Q: What surface does the nanobody cover? The target is an ABM domain-containing protein from Pseudomonas.

Target: MLKLAINTIELQAQMDDDLHMEILSLLNRIKRISPHCVKYNLTPNTSSDGWIIKFTWLDTASMRNHFSSESLQALLTLLVSRCSKLYFEETFSTLE

Starting nanobody: QVQLQESGGGLVQAGGSLRLSCAASGIIIRLHVMAWYRQTPGKQRERIAIITSLGGTAYVDSVKGRFTISRDDAKNTMYLQMNSLIPEDTAVYYCNLEVDSGGYSESFWGRGTQVTVSS

Structure prediction before any mutation:
Amino acid sequence: MLKLAINTIELQAQMDDDLHMEILSLLNRIKRISPHCVKYNLTPNTSSDGWIIKFTWLDTASMRNHFSSESLQALLTLLVSRCSKLYFEETFSTLE
Amino acid sequence: QVQLQESGGGLVQAGGSLRLSCAASGIIIRLHVMAWYRQTPGKQRERIAIITSLGGTAYVDSVKGRFTISRDDAKNTMYLQMNSLIPEDTAVYYCNLEVDSGGYSESFWGRGTQVTVSS
Repeated sequence: MLKLAINTIELQAQMDDDLHMEILSLLNRIKRISPHCVKYNLTPNTSSDGWIIKFTWLDTASMRNHFSSESLQALLTLLVSRCSKLYFEETFSTLE
Repeated sequence: QVQLQESGGGLVQAGGSLRLSCAASGIIIRLHVMAWYRQTPGKQRERIAIITSLGGTAYVDSVKGRFTISRDDAKNTMYLQMNSLIPEDTAVYYCNLEVDSGGYSESFWGRGTQVTVSS
């Protein structure tokens, strides 16, 4: 099975248009410089103000190498300052 | 509007080679993630090779070193070069293209092409 590495960030935020666009801009920046990034998404969770960020990577090494990137630090700085209940998870997918 | 058209399948002896093609229309493939899947009867469809929009590739262990995924942007066509084929590679092979828009995802599939590897 081809396993893709998934980095999931769950968060709570009062998501106005400016914050939404700032997050998407940083996610796109990470994908745009990462040949091994398959995709990203930012989707609402079922809870009030809940949101989920997912990055999908071709392999675990690529996923973990991006933790030291300047773009990820910018994302984390934004999330820590504007969001709450941050939860991070690494999983694998054989679908898609 | 978007259509994926597979070709290149067939019957081949073990140890042989085939090249599968997936010609796309209605969309520019360079911008999107594409993959090859295969399916044997009674089993779930398995993604065996993937190519990202920036050209990164990955393969399942069972085909790594034998299969190569690639794209020809000028022909708007994806390929799967399959070398050193074994009977276990017998399956229907499917072309897949995924369009992602941050929170929206749409997947397109070809009809599939049969590959049969005889011993």

A: It covers a helix end, the following loop and strand, and the target's N-terminus. Nanobody residues are numbered sequentially, without an antibody scheme. All structures and effects here come from computation, not experiment.

Q: With the starting design as template, how does the candidate Leu54Tyr/Glu98His/Gly102Ile fare?

A: Computed binding goes down. In CDR3, His98 gives up glutamate's salt bridge to target Lys39, and Ile102 touches target Leu24 but loses glycine's backbone hydrogen bond to target Leu42. In CDR2, Tyr54 leaves target Pro35. Any of these could contribute.

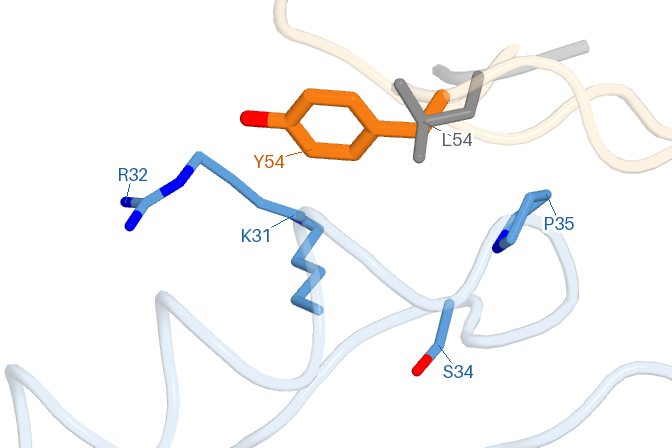
Leu54Tyr near target Arg32 and Pro35, with the old side chain gray, the new orange and target residues blue. Dashes in these pictures mark polar contacts in a single prediction; the discussion ignores those that don't recur across predictions.

Q: What about Ser53Lys/Ala58Arg/Glu98Tyr/Gly102Leu?

A: Computed binding drops sharply. No reliable pose emerges, so explanations are tentative: Lys53 puts positive charge where serine bonded to target Lys31, and Tyr98 cannot form a salt bridge.

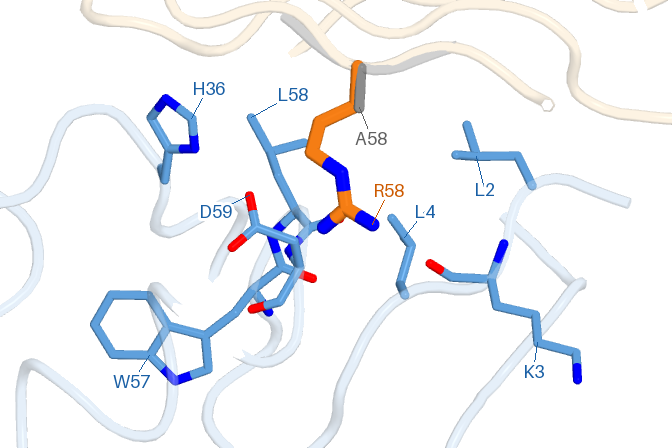
Ala58Arg overlaid on the template's pose, near target Leu2 and Leu58.

Q: And Asp100Asn/Ser107Thr?

A: Computed binding goes up, making this the template. Asp100 only rested against target Lys39, whereas Asn100 also hydrogen-bonds to target Lys31 and the backbone of target Tyr40. An amide can donate hydrogen bonds as well as accept them, which may explain the gain. Position 107 makes no lasting contact, though neither swap is isolated.

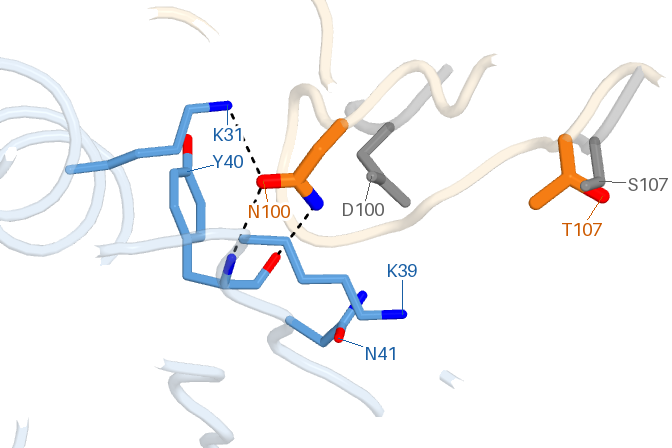
Asp100Asn/Ser107Thr with target Lys31, Lys39 and Tyr40.

Q: What does Leu54Phe/Gly56Pro/Gly102Val do?

A: It sends computed binding far down. The complex cannot be modelled confidently. Leu54 had nestled against target Ile33, Ser34 and Pro35; a ring there, or the loss of two flexible glycines, may spoil the fit.

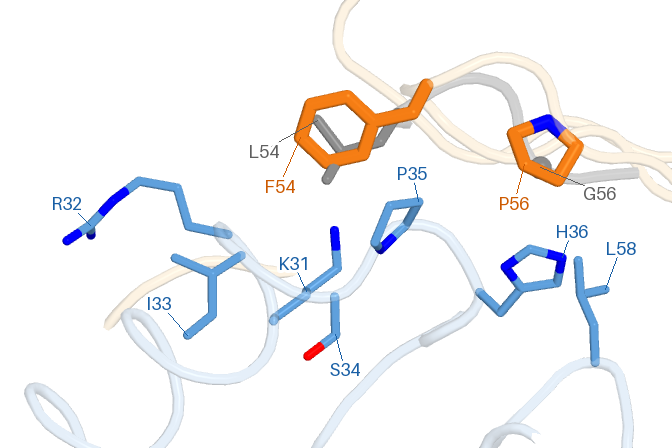
Leu54Phe/Gly56Pro beside target Ser34, Pro35 and His36.

Q: How about Leu31Tyr/Gly56Ala/Asn100Gln?

A: Computed binding rises, and all three carry forward. CDR1's Tyr31 grazes target Lys31, where leucine had no stable contact, and Ala56 adds a methyl against target Pro35 and His36. Gln100 loses its bonds to target Lys31 but keeps the backbone bond to target Tyr40 and now packs there too. Added packing may be responsible.

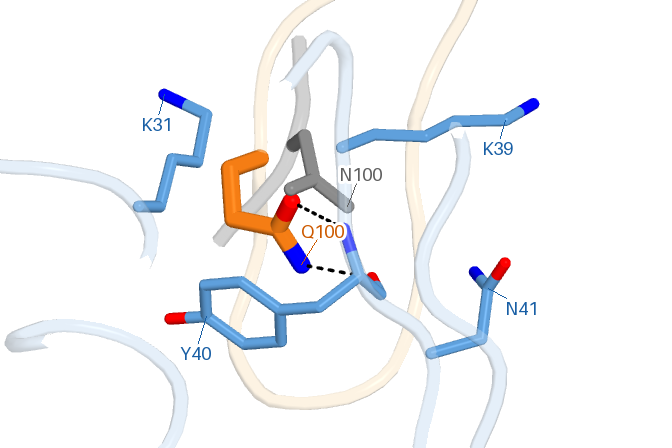
Asn100Gln among target Lys31, Lys39 and Tyr40.

Q: What happens with Leu54Phe/Gly102Ala?

A: Computed binding falls. Phe54 trades target Ile33 and Ser34 for target Arg32, while the nanobody's neighboring Thr52, Ser53 and Ala56 each lose a contact. Ala102 skims the surface just as glycine did, so the ring is the likelier cause.

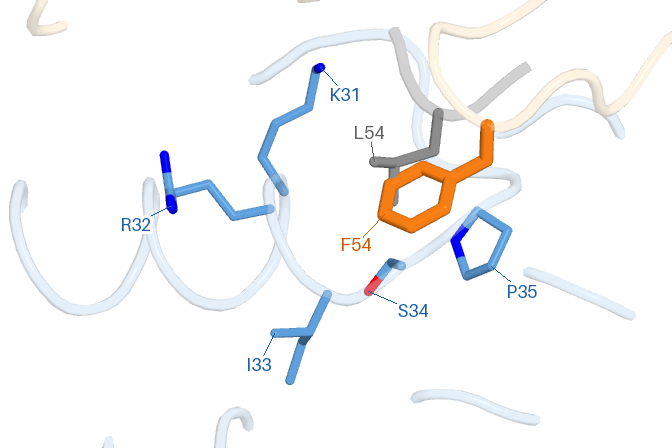
Leu54Phe near target Arg32, Ile33 and Ser34.

Q: And Ile50Leu/Leu54Phe/Gly103Phe/Ser105Tyr?

A: Computed binding goes down steeply. With no trustworthy pose, the cause is uncertain. Three new rings could crowd the interface, including at Gly103, whose backbone bonded to target Leu42.

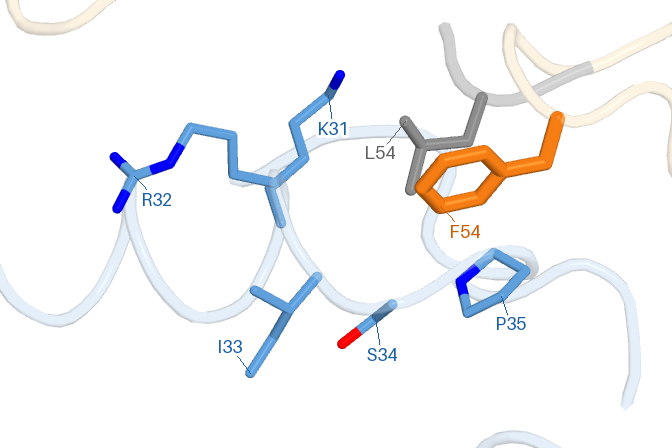
Leu54Phe beside the target stretch from Lys31 to Pro35.

Q: Where does Gln100Tyr/Ser105Asp land?

A: Far below the template in computed binding. Asp105 gains a salt bridge to target Lys39, but Glu98 loses its own. Tyr100 lies against target Val38 and Lys39 without glutamine's bond to target Tyr40, and the backbone bond to target Leu42 slips from Gly103 to Gly102. CDR3 seems to settle less favorably.

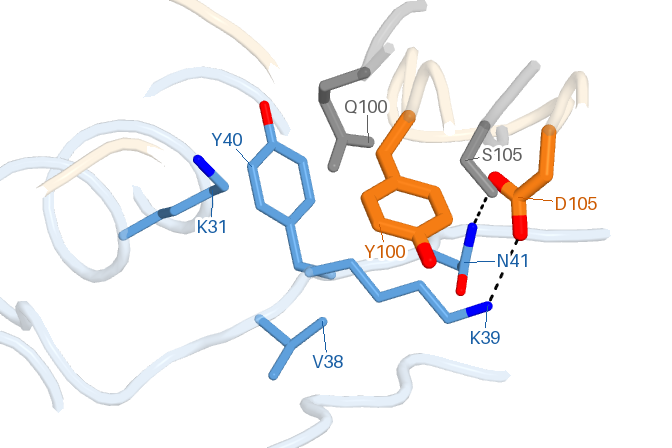
Gln100Tyr/Ser105Asp with target Lys39, Tyr40 and Asn41.

Q: What about Ile28Thr/Tyr104Arg/Ser105Thr?

A: Computed binding holds about level, so the template stays. Position 28 has no regular contact, and Arg104 rests on target Thr43 as tyrosine did. Thr105 sits closer against target Lys39, perhaps offset by Glu98 losing its packing there and Ser53 its bond to target Lys31.

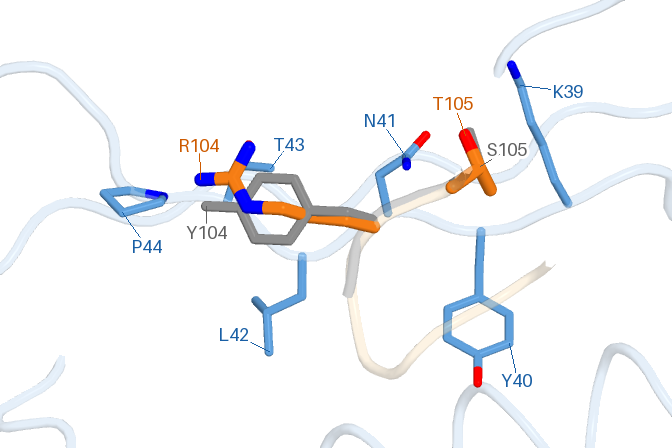
Tyr104Arg/Ser105Thr near target Lys39 and Thr43.

Q: How does Gly103Gln/Ser105Asp do?

A: Computed binding declines. Asp105 again pairs with target Lys39 and bonds to target Asn41. Gln103 reaches target His20, while the backbone bond to target Leu42 again moves to Gly102. That shift may outweigh the new polar contacts.

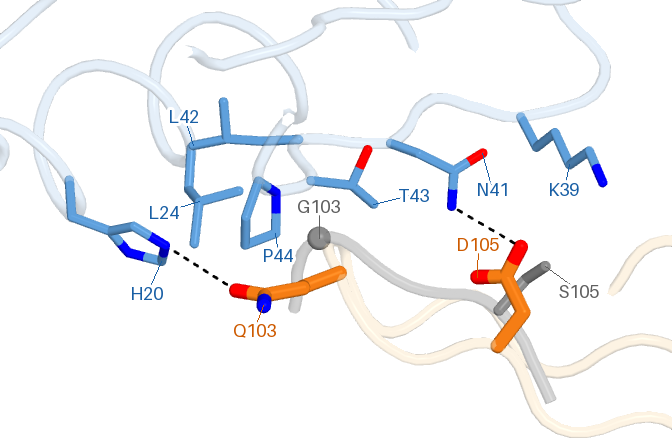
Gly103Gln/Ser105Asp with target His20, Lys39 and Leu42.

Q: And Ile28Thr/Val33Ala/Ala56Gly/Ser105Thr?

A: Up goes computed binding, and this becomes the template. Ala33 and Gly56 actually touch less of the target, but Tyr31's backbone now bonds to target Lys31, Ile50 reaches target Leu4, and Thr105 leans on target Lys39. Both threonines appeared earlier in a candidate with no net change, so the smaller side chains may help the nanobody seat itself.

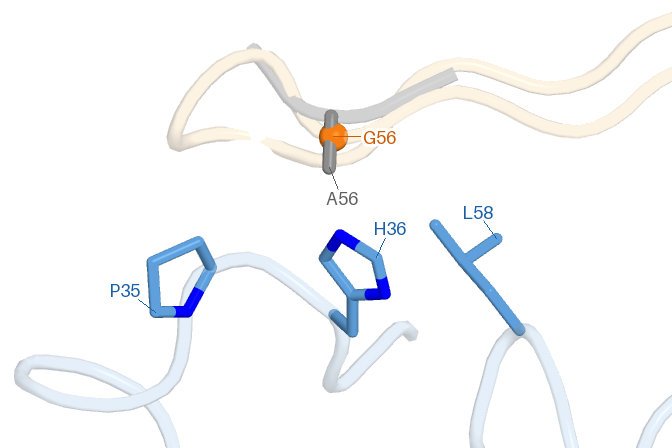
Ala56Gly beside target Pro35, His36 and Leu58.

Q: What comes of Ile50Val/Thr52Val/Ser53Asn?

A: A large drop in computed binding. Val52 resembles threonine in shape but lacks the hydroxyl that bonded to the backbone of target Pro35. The shorter Val50 loses target Leu4 and Val38. New hydrogen bonds, from Asn53 to target Lys31 and framework Arg47 to target Leu2, apparently cannot compensate.

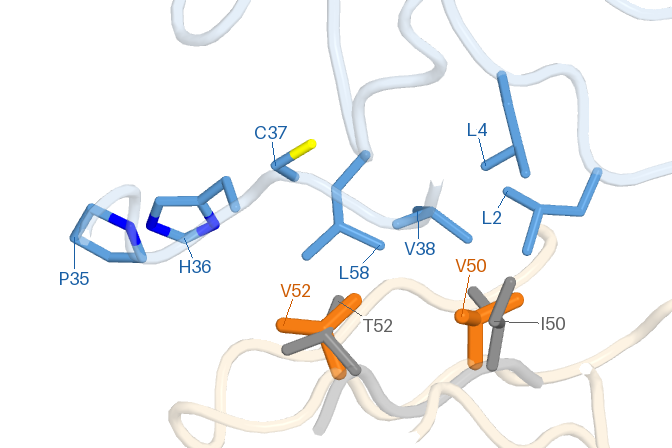
Ile50Val/Thr52Val near target Leu4, Pro35 and Val38.

Q: What about Tyr31Glu/Thr57Pro/Gly103Val/Tyr104Phe?

A: Computed binding goes far down. Glu31 gains a salt bridge to target Arg32, but Val103 loses the backbone bond to target Leu42 and takes over the target Thr43 contact from position 104. Ile50 also leaves target Leu4 and Leu58. Branched valine and rigid proline may distort their loops.

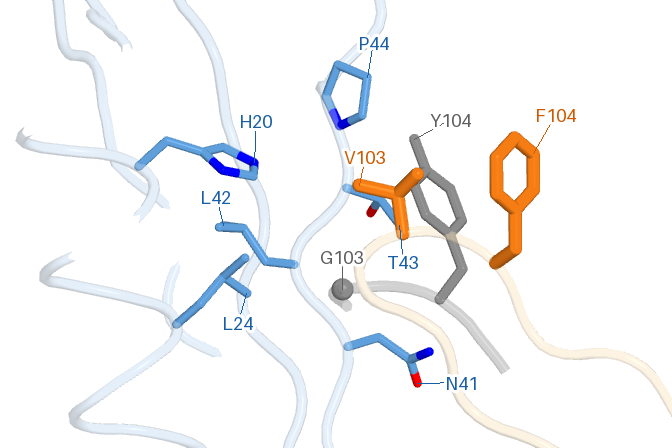
Gly103Val/Tyr104Phe near target Leu42 and Thr43.

Q: And Tyr31Arg/Thr52Ser/Leu54Phe?

A: Computed binding falls heavily. Arg31 brings positive charge near target Arg32, and Phe54 loses target Ser34. Ser52 keeps the hydrogen bond but loses threonine's packing against target Pro35 through Val38 and Leu58, suggesting that the methyl matters too.

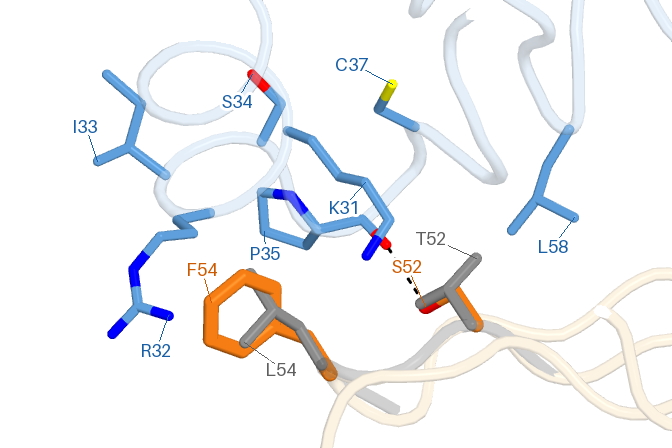
Thr52Ser/Leu54Phe with target Ser34, Pro35 and Cys37.

Q: How does Tyr31Phe/Leu54Phe/Glu98Asp compare?

A: Its computed binding is lower. Phe31 keeps the backbone bond to target Lys31. The shorter Asp98 still pairs with target Lys39 but no longer packs against it, and Phe54 loses target Ile33 and Ser34. Reduced packing is a plausible cause.

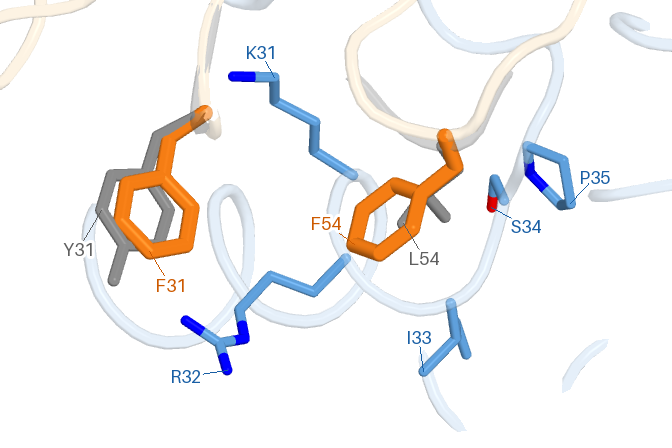
Tyr31Phe/Leu54Phe beside target Lys31, Ile33 and Ser34.

Q: And Tyr59Val/Gly102Asn?

A: Computed binding is essentially unchanged, and neither swap is kept. Both positions only brush the target before and after, 59 at target Leu2 and 102 around target Leu24. Small gains and losses elsewhere seem to cancel.

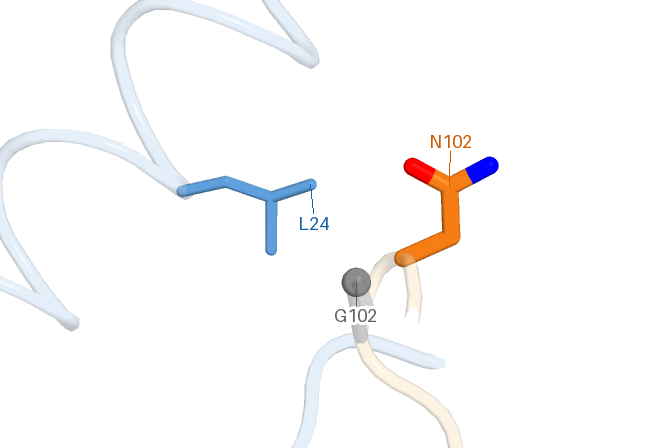
Gly102Asn near target Leu24.

Q: Which design is best overall?

A: The template carrying Ile28Thr/Leu31Tyr/Val33Ala/Asp100Gln/Ser105Thr/Ser107Thr relative to the start. Its computed binding is far higher, and its interface is confidently predicted.

Final nanobody: QVQLQESGGGLVQAGGSLRLSCAASGITIRYHAMAWYRQTPGKQRERIAIITSLGGTAYVDSVKGRFTISRDDAKNTMYLQMNSLIPEDTAVYYCNLEVQSGGYTETFWGRGTQVTVSS

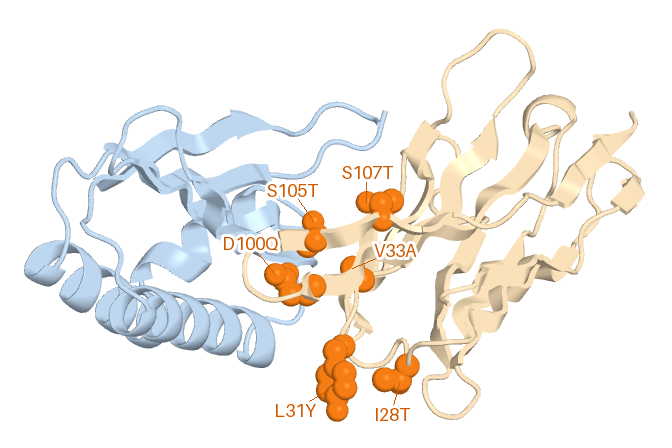
The final complex, with the target pale blue, the nanobody pale orange and changed side chains as orange spheres.

Q: What does this target want from a binder?

A: The predictions favor a close-fitting CDR2: Ile50 against target Leu4, Val38 and Leu58, Thr52 offering both hydroxyl and methyl around target Pro35, and Leu54 along target Arg32 to Pro35. In CDR3 they favor Glu98 paired with target Lys39, an amide at 100 bonding to the backbone of target Tyr40, and Gly103 meeting target Leu42 backbone to backbone. Tyr31 adds a backbone bond to target Lys31, and small residues seem to suit 33 and 56.

They disfavor rings at 54, larger residues at 103, trimming 50 or 52, and new salt bridges that come with displaced backbone bonds. Because swaps came in groups, each of these preferences remains an inference.